Researcher: The target is a PqqD family protein from Bacillota: MDQNTNPEARNGDRKYRVRPGFVLREIAGEAAIIPVDGQGAFGNAIMAPNQTAAFLWKAFEQPRTIEEVVAAALEQFDAPRDTIRPAVEKFVMESLNLKTFEEVV

The starting binder is an antibody Fv, numbered sequentially along each chain: VH: QVQLQQPGAELVQPGTSVRLSCKASGYVFTFYYMHWVKQRPGQGLEWIGEINPDDGKTNYNEKFKTKATLTVDKSSSTAYMQLSSLTSEDSAVYYCTRSTLLIGNFDYWGQGTLVTVSA VL: DIQMTQSPASLSASVGETVTITCRASGNINNNLAWYQQKQGKSPQLLVYNANILADGVPSRFSGSESGTQYSLKINSLQPEDFGSYYCQHGFSYPFTFGSGTKLELK

Here is the predicted structure of the unmutated complex.
């Protein structure tokens, strides 16, 4: 097996997931991301994802690589890989910045 | 490479309607909500409303609920806004803009269409 | 409706100065606040989202911060290309609203 020192291959091994303090629920037919606190305090906003964001969120409820989720999205959506991958990458980056996702080491 | 293309100007008569277009490219059109924003000279920015291009569902600012109608054509990746019963108060630049997936921030904007309502 | 009270309405400054523009939300927006720059005759461009995160390609001399319902945009060491209008905007709840704008002019 080739030993691959390509930075892109190493980034492809990184896994991401929804932080445990956030849940996706359907309320009155609409998706909502709700902060939950094991200590009973709430301070964060409820987010209202569209169906694409809800799909991507669900895919990261277990630790996943970006490539695994891109593959799942390609099965779900009729769109080219070169448009789906940037959408997944941007979603992960934004979710990390919003502190709703974490990298799994 | 993400682009929202709008015509530059529309000159229209009071009491008529106009349909403004916004052609999207460089991304999956149905993944992101499209929004419309009004800017009159010397006044700030006003959010008009949004449309989900996947199912056509809309949410309007109550101020514009009877003025604006948002639609999409998925096959051409084009969003539309129709403005009805035009008055001089409707003379403005109208932008289309795309929101991000989780929050209502606008990461790409069209160049805007200047609508001039004159007799 | 949540209103965004932006100040100052106009501001004159020289190249190299540091300026701060503020927006106060009339209710809790949980950091769902963006800052936009609009140069004369152009469309707005996103600078900051979620109160303090720089958009891609935005110079590090821009920074956003928050304290309660008050949000600030700071521009360190102004450059000639920084003059124009600035708007805040919340996306927390419908309707989305913008601040009234700040025109930043060369002194």
């Amino acid at each position: 097996m080739d030993q691959n020192t390509n930075p892109e291959a190493r980034n492809g091994d990184r896994k991401y997931r929804v932080r445990p303090g956030f849940v996706l629920r359907e309320i009155a037919g609409e998706a909502a991301i709700i902060p939950v606190d094991g200590q009973g305090a709430f301070g964060n906003a409820i987010m209202a994802p569209n169906q694409t964001a809800a799909f991507l969120w669900k895919a990261f409820e277990q630790p996943r690589t970006i490539e695994e989720v891109v593959a799942a999205a390609l099965e779900q959506f009729d769109a080219p890989r070169d448009t789906i991958r940037p959408a997944v990458e941007k979603f992960v980056m934004e979710s990390l910045n919003l502190k709703t996702f974490e990298e799994v080491v | 490479q993400v682009q929202l293309q709008q015509p530059g100007a529309e000159l229209v008569q009071p009491g008529t309607s106009v349909r403004l277009s916004c052609k999207a490219s460089g991304y999956v059109f149905t993944f992101y909500y499209m929004h419309w924003v009004k800017q009159r000279p010397g006044q700030g920015l006003e959010w008009i409303g949004e449309i989900n291009p996947d199912d056509g569902k809309t949410n309007y600012n109550e101020k514009f609920k009877t003025k604006a109608t948002l639609t999409v054509d998925k096959s051409s990746s084009t969003a539309y806004m129709q403005l009805s019963s035009l008055t001089s108060e409707d003379s403005a630049v109208y932008y289309c803009t795309r929101s991000t997936l989780l929050i209502g921030n606008f990461d790409y904007w069209g160049q805007g269409t200047l609508v001039t309502v004159s007799a | 409706d949540i209103q965004m009270t932006q100040s100052p309405a106009s501001l004159s400054a020289s190249v190299g100065e540091t300026v701060t523009i503020t927006c106060r939300a009339s209710g809790n927006i949980n950091n769902n606040l963006a800052w936009y720059q609009q140069k004369q005759g152009k469309s707005p461009q996103l600078l900051v989202y979620n109160a303090n995160i720089l958009a891609d390609g935005v110079p590090s001399r821009f920074s956003g911060s928050e304290s309660g319902t008050q949000y600030s945009l700071k521009i360190n060491s102004l450059q000639p290309e920084d003059f124009g209008s600035y708007y805040c905007q919340h996306g927390f709840s419908y309707p989305f609203t913008f601040g009234s704008g700040t025109k930043l002019e060369l002194k």

What does the site look like?

Modeller: All structures and outcomes here are computed, not measured. The site is largely helical, with nonpolar target residues such as Ile84, Ala87, Phe91 and Leu98 alongside the charged Lys90 and Glu94, and Asn50 in a loop. Heavy-chain CDR-H1 and CDR-H3 make most of the contacts, and the light chain reaches target Gly43, Asn97 and Leu98.

Researcher: What does heavy-chain p.Leu101Phe + p.Ile103Leu do in CDR-H3?

Modeller: The predicted effect is positive, and this variant becomes the working design. Heavy-chain Leu101 rests against target Thr52 and Phe91. Phenylalanine keeps both, adds Ala53, Ala87, Lys90 and Glu94, and forms a backbone hydrogen bond to Glu94. Heavy-chain position 103 meets target Leu98 either way. The ring probably fills the space better, though the two replacements share the credit.

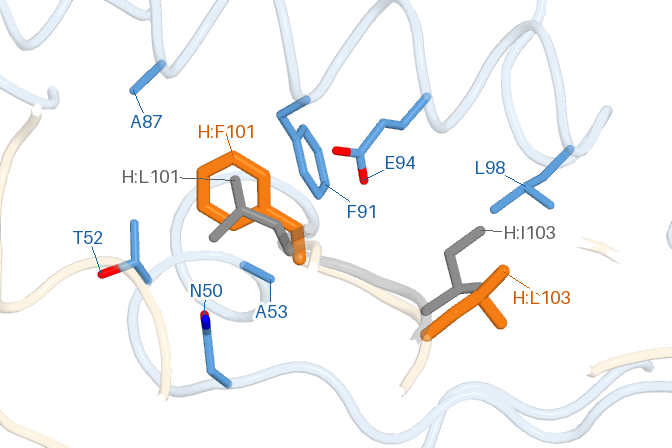
Heavy-chain p.Leu101Phe + p.Ile103Leu, with old side chains gray, new ones orange, and target residues, including Ala53, Phe91, Glu94 and Leu98, blue. Throughout, dashed lines are the polar contacts of just the one model drawn; the discussion ignores those that don't recur across predictions.

Researcher: And heavy-chain p.Thr100Tyr, in the same loop?

Modeller: It gives a better predicted binder and is carried forward. Threonine only grazes target Glu94, whereas tyrosine lies against both Lys90 and Glu94. Heavy-chain Leu102 gains a backbone hydrogen bond to that glutamate, and heavy-chain Asp107 no longer sits near its like charge. A broad ring plausibly suits the hydrocarbon stems of these charged side chains.

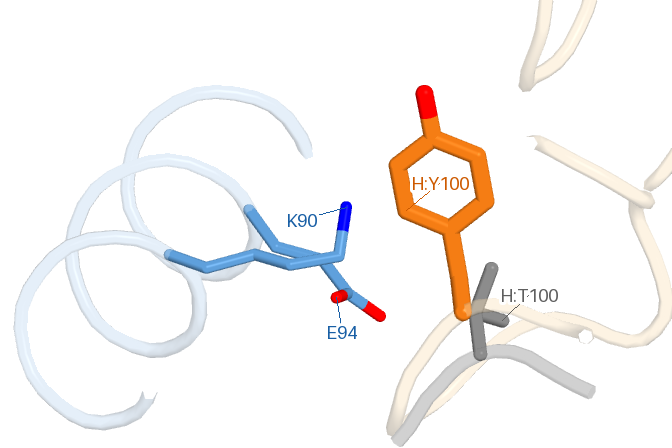
Heavy-chain p.Thr100Tyr beside target Lys90 and Glu94.

Researcher: What about heavy-chain p.Thr30Leu + light-chain p.Ile53Tyr?

Modeller: That variant is far inferior by the score, so the working design stands. Heavy-chain Thr30 in CDR-H1 brushes target Gln51 and Thr52, and light-chain Ile53 in CDR-L2 contacts target Asn97. Both replacements add bulk, but the variant cannot be placed reliably on the target, leaving the cause open.

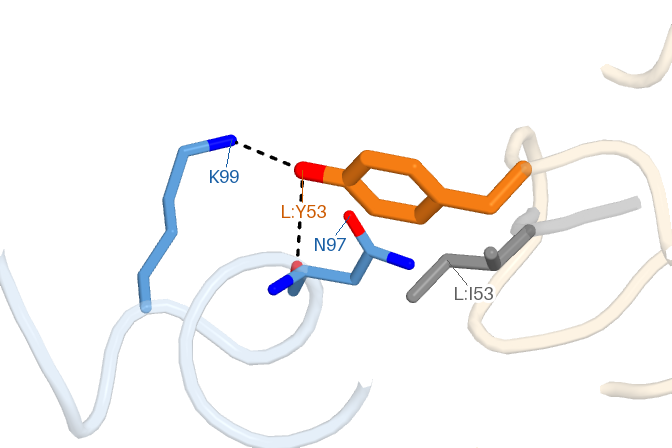
Light-chain p.Ile53Tyr with target Asn97 and Lys99.

Researcher: How does heavy-chain p.Asp54Glu fare in CDR-H2?

Modeller: The predicted effect is about neutral, and aspartate stays. It both touches and hydrogen-bonds to target Gln51, while the longer glutamate keeps the contact without the bond. That bond seems to contribute little.

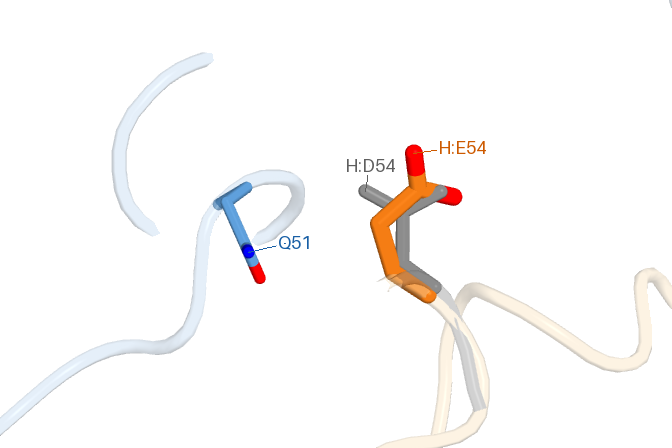
Heavy-chain p.Asp54Glu next to target Gln51.

Researcher: What happens with heavy-chain p.Phe101Ser?

Modeller: It makes a much poorer predicted binder and is dropped. Of the ring's contacts with target Ala53, Ala87, Lys90 and Phe91, serine retains only Phe91. The backbone hydrogen bonds from heavy-chain positions 101 and 102 to target Glu94 disappear, and heavy-chain Tyr32 leaves target Lys90. A small polar side chain probably leaves this space underfilled and loosens its surroundings.

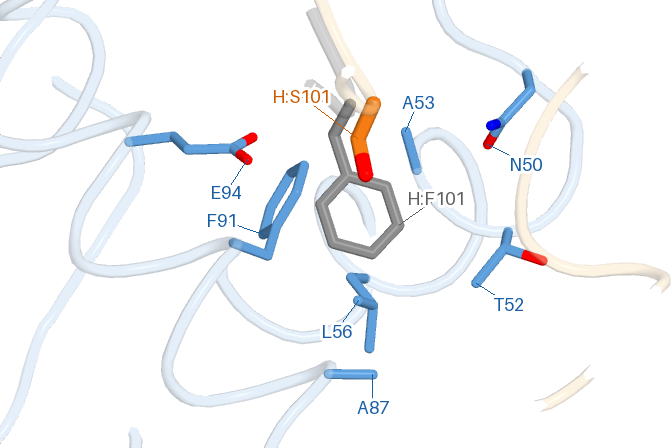
Heavy-chain p.Phe101Ser among target Ala53, Ala87, Phe91 and Glu94.

Researcher: And heavy-chain p.Tyr32Lys, in CDR-H1?

Modeller: The predicted effect is strongly negative, so tyrosine remains. Its ring lies against target Lys90. Lysine would remove that surface and could bring two positive charges together, but this is inference, since the variant has no dependable modelled arrangement.

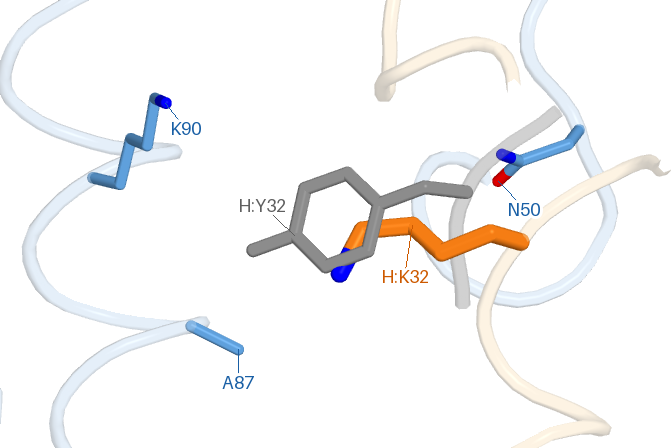
Heavy-chain p.Tyr32Lys with target Asn50, Ala87 and Lys90.

Researcher: What comes of heavy-chain p.Asn52Asp + light-chain p.Asn50Leu?

Modeller: By the score it is far inferior, and neither is kept. In CDR-H2, heavy-chain position 52 switches its hydrogen bond from target Gln51 to target Asn50. In CDR-L2, light-chain position 50 moves from target Leu98 to Asn97. New bonds appear elsewhere, but heavy-chain Phe31 loses its backbone bond to target Asn50 and its contact with Ile84. That disturbance may be the cost, and either replacement could cause it.

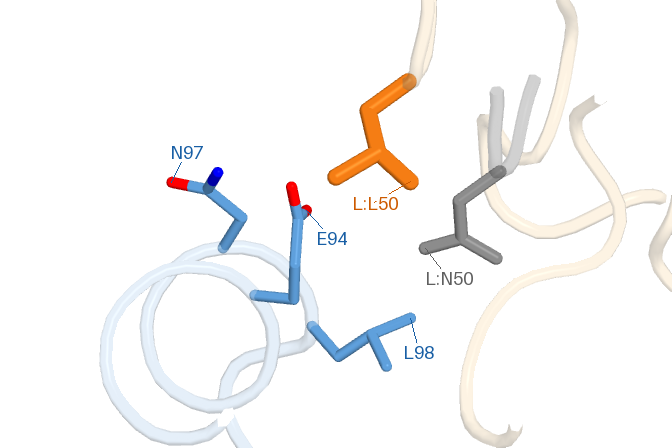
Light-chain p.Asn50Leu near target Glu94, Asn97 and Leu98.

Researcher: What does heavy-chain p.Phe31Leu do?

Modeller: This is a much poorer predicted binder, and it is set aside. The CDR-H1 phenylalanine touches target Thr52, Phe77, Ile84 and Ala87. Leucine keeps Thr52 and the backbone bond to target Asn50, but trades the rest for Ala53 and Leu56. The binder shifts, and heavy-chain Val28 and Tyr32 lose their packing. Being nonpolar is apparently not enough here, and the ring's size and shape may hold the loop in place.

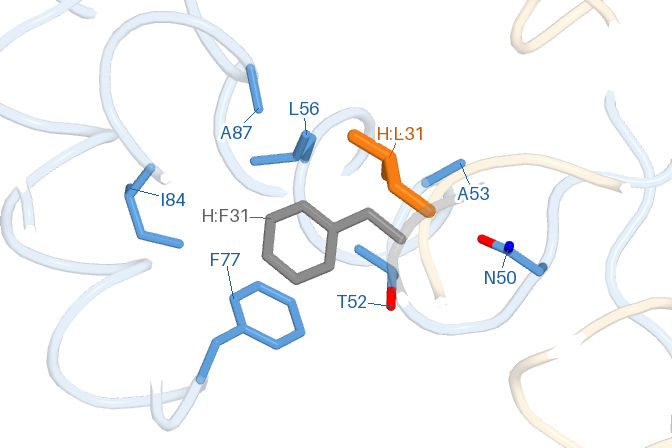
Heavy-chain p.Phe31Leu among target Thr52, Leu56, Phe77, Ile84 and Ala87.

Researcher: How about heavy-chain p.Tyr100Ser?

Modeller: Its predicted effect is large and negative, and the working design keeps tyrosine. Serine hydrogen-bonds to target Glu94 but gives up the packing along Lys90 and Glu94. Heavy-chain Phe31 and Asp54 also lose hydrogen bonds. With threonine also scoring below tyrosine, a broad surface seems more useful here than a small hydroxyl-bearing side chain.

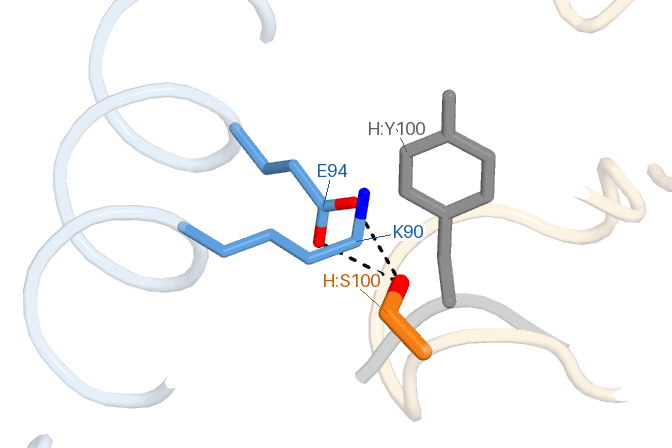
Heavy-chain p.Tyr100Ser beside target Lys90 and Glu94.

Researcher: And heavy-chain p.Val28Pro + p.Phe101Asp?

Modeller: The pair is far inferior by the score and is discarded. No trustworthy placement emerges. Heavy-chain Val28 ordinarily meets target Ala79 and Thr83, and proline could alter the CDR-H1 backbone. Aspartate would put a charge where the ring meets target Ala53, Ala87 and Phe91. Either could be responsible.

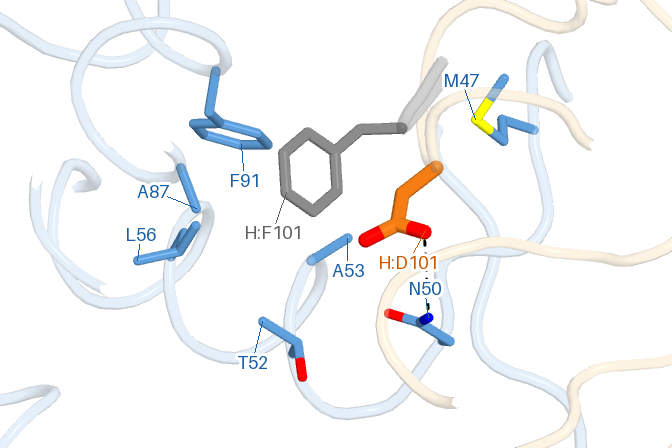
Heavy-chain p.Phe101Asp with target Ala53, Leu56, Ala87 and Phe91.

Researcher: What is the result of heavy-chain p.Tyr33Gln, in CDR-H1?

Modeller: It is superior by the score and becomes the working design. Tyrosine simply leans on target Asn50, whereas glutamine hydrogen-bonds to it. Heavy-chain Leu103 also gains a backbone bond to target Glu94. Pairing two amides, together with that extra bond, appears to outweigh losing the heavy-chain Asp54 bond to target Gln51 and the light-chain Asn50 contact with target Leu98.

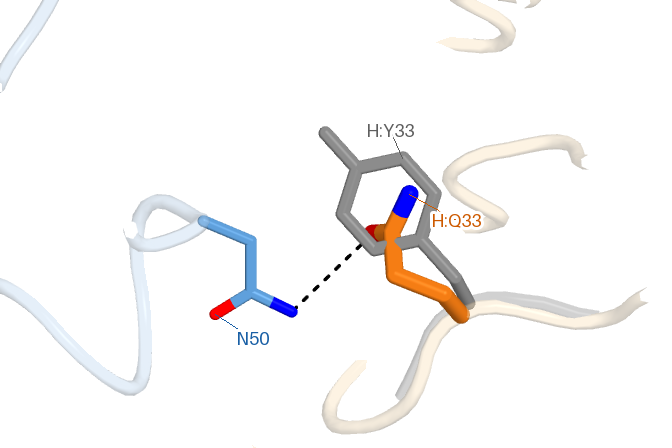
Heavy-chain p.Tyr33Gln next to target Asn50.

Researcher: What about heavy-chain p.Arg98Phe + p.Leu102Tyr, both in CDR-H3?

Modeller: They yield a much poorer predicted binder and are not retained. Replacing heavy-chain Arg98 removes a positive charge near target Lys90, but phenylalanine finds no lasting contact. At heavy-chain position 102, tyrosine keeps target Met47, Pro49 and Leu98 while losing Phe91 and the backbone bond to Glu94. The binder shifts, gaining other backbone bonds but breaking the one from the heavy-chain Gln33 side chain. Tyrosine may be too bulky, though its effect is not isolated.

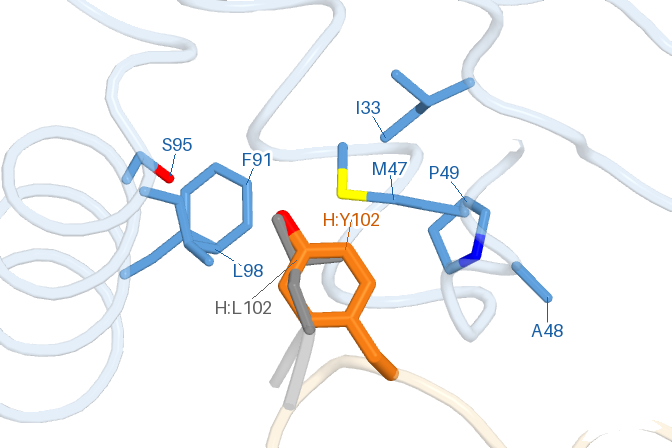
Heavy-chain p.Leu102Tyr among target Met47, Pro49, Phe91 and Leu98.

Researcher: And heavy-chain p.Gln33Ser + light-chain p.Asn30Leu?

Modeller: The predicted effect is strongly negative, leaving the working design unchanged. Serine hardly reaches target Asn50, and that hydrogen bond goes. In CDR-L1, asparagine bonds to the backbone of target Phe42, while leucine can only rest against the residue. Each replacement removes a polar link, and both losses may contribute.

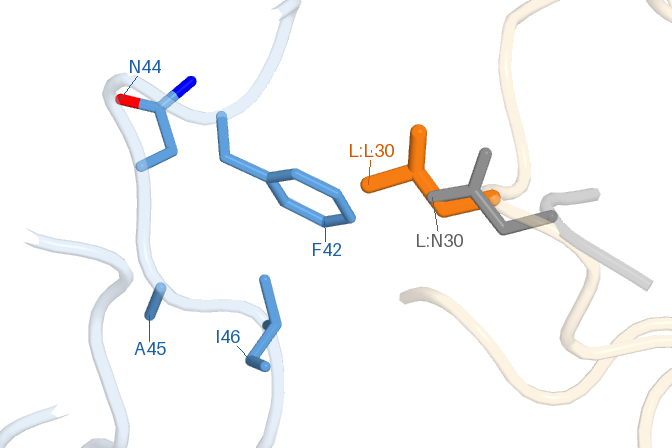
Light-chain p.Asn30Leu near target Phe42, Asn44, Ala45 and Ile46.

Researcher: What does heavy-chain p.Asp54Glu do in the present working design?

Modeller: It is roughly level by the score and is not adopted. Aspartate now only skims target Gln51. Glutamate makes fuller contact, and heavy-chain Leu102 picks up target Ile33, but these additions bring no clear predicted benefit.

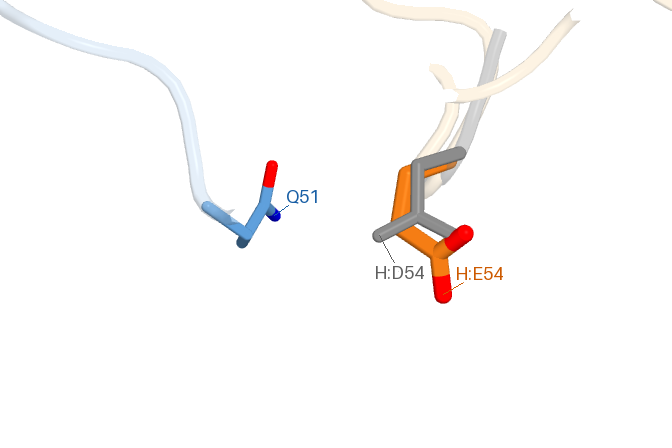
Heavy-chain p.Asp54Glu with target Gln51.

Researcher: How does light-chain p.Phe92Tyr fare in CDR-L3?

Modeller: It is a comparable predicted binder, so phenylalanine stays. The original ring sits against target Ala45. Tyrosine only brushes Asn44 and Ala45, and heavy-chain Leu102 loses target Pro49. The added hydroxyl seems tolerated without finding a useful partner.

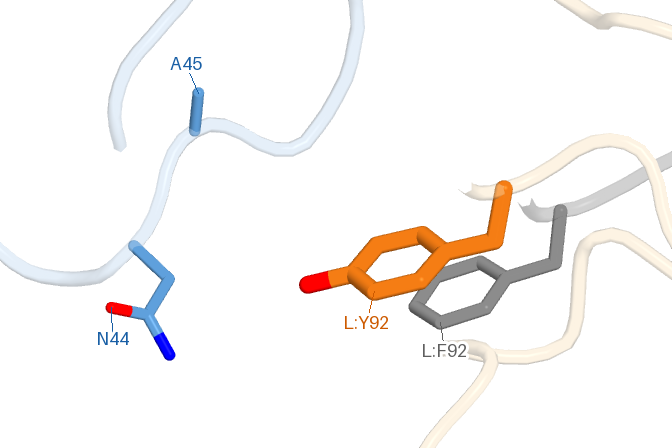
Light-chain p.Phe92Tyr beside target Asn44 and Ala45.

Researcher: What follows from heavy-chain p.Gln33Asn + p.Phe101Ser?

Modeller: A much poorer predicted binder, which is dropped. Asparagine keeps the amide but is one carbon shorter and makes no bond to target Asn50. Serine merely grazes target Ala48, Asn50 and Ala53, and backbone bonds to Glu94 are lost. The serine replacement is already very costly alone in an earlier working design, so asparagine's share is uncertain.

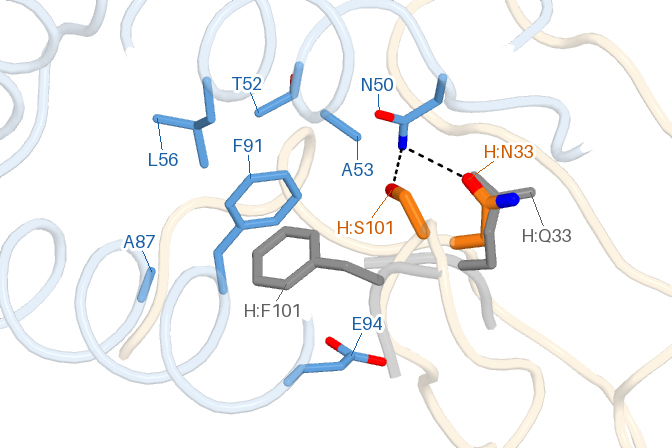
Heavy-chain p.Gln33Asn + p.Phe101Ser with target Asn50, Ala53, Phe91 and Glu94.

Researcher: And heavy-chain p.Asn52Gln?

Modeller: It is far inferior by the score, and asparagine remains. The shorter side chain now scarcely meets target Asn50. Glutamine presses against it, while heavy-chain Gln33 loses its bond to that residue. Heavy-chain Val28 and Phe101 also lose target Ala79 and Ala87, respectively. The extra length may crowd the neighbouring polar contact.

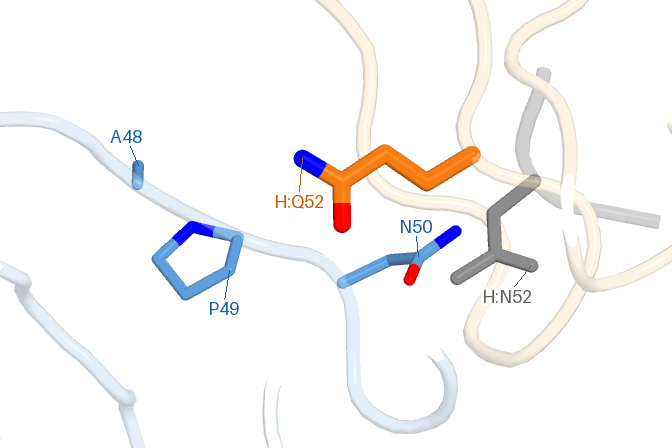
Heavy-chain p.Asn52Gln near target Ala48, Pro49 and Asn50.

Researcher: What about heavy-chain p.Phe101Met?

Modeller: The predicted effect is negative, so phenylalanine is retained. Methionine keeps target Ala53 and Phe91 and adds Thr52 and Leu56, but loses Ala87, Lys90 and the backbone bond to Glu94. The heavy-chain Gln33 bond goes too. The penalty is milder than with serine, suggesting that a flexible nonpolar chain partly substitutes for the ring.

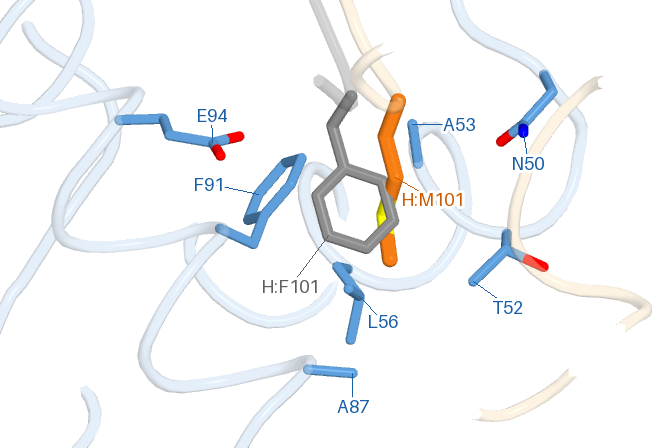
Heavy-chain p.Phe101Met among target Thr52, Ala53, Leu56, Ala87 and Phe91.

Researcher: Which design is best overall?

Modeller: The one carrying heavy-chain p.Tyr33Gln + p.Thr100Tyr + p.Leu101Phe + p.Ile103Leu, with the light chain unchanged. It is a far better predicted binder than the start, and its interface is modelled with confidence. Its sequence is: VH: QVQLQQPGAELVQPGTSVRLSCKASGYVFTFYQMHWVKQRPGQGLEWIGEINPDDGKTNYNEKFKTKATLTVDKSSSTAYMQLSSLTSEDSAVYYCTRSYFLLGNFDYWGQGTLVTVSA VL: DIQMTQSPASLSASVGETVTITCRASGNINNNLAWYQQKQGKSPQLLVYNANILADGVPSRFSGSESGTQYSLKINSLQPEDFGSYYCQHGFSYPFTFGSGTKLELK

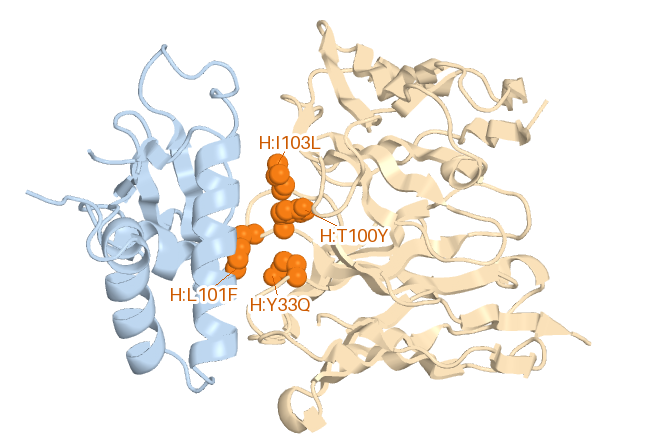
The whole final complex, with the target pale blue, the binder pale orange, and side chains that differ from the start as orange spheres.

Researcher: So what does this target want from a binder?

Modeller: The predictions favor aromatic side chains at the heart of the heavy-chain interface: Phe31 against target Phe77, Ile84 and Ala87; Phe101 against target Ala53, Ala87 and Phe91; and Tyr32 and Tyr100 along target Lys90. In the best design, heavy-chain Leu102 and Leu103 cover target Leu98, and the backbone of heavy-chain positions 101 to 103 hydrogen-bonds to target Glu94.

At target Asn50, they favor a hydrogen-bonding glutamine at heavy-chain position 33, with the short, neutral heavy-chain Asn52 nearby. Salt bridges from heavy-chain Lys57 and Asp107 to target Glu30 and Lys90 are also present, though no variant replaces them. Heavy-chain position 54 and light-chain position 92 accept the conservative replacements tried, without predicted gain.

The predictions argue against shrinking the central rings, placing lysine at heavy-chain position 32, or lengthening heavy-chain position 52. They also caution against valuing a new contact when it displaces the packing and hydrogen bonds around it.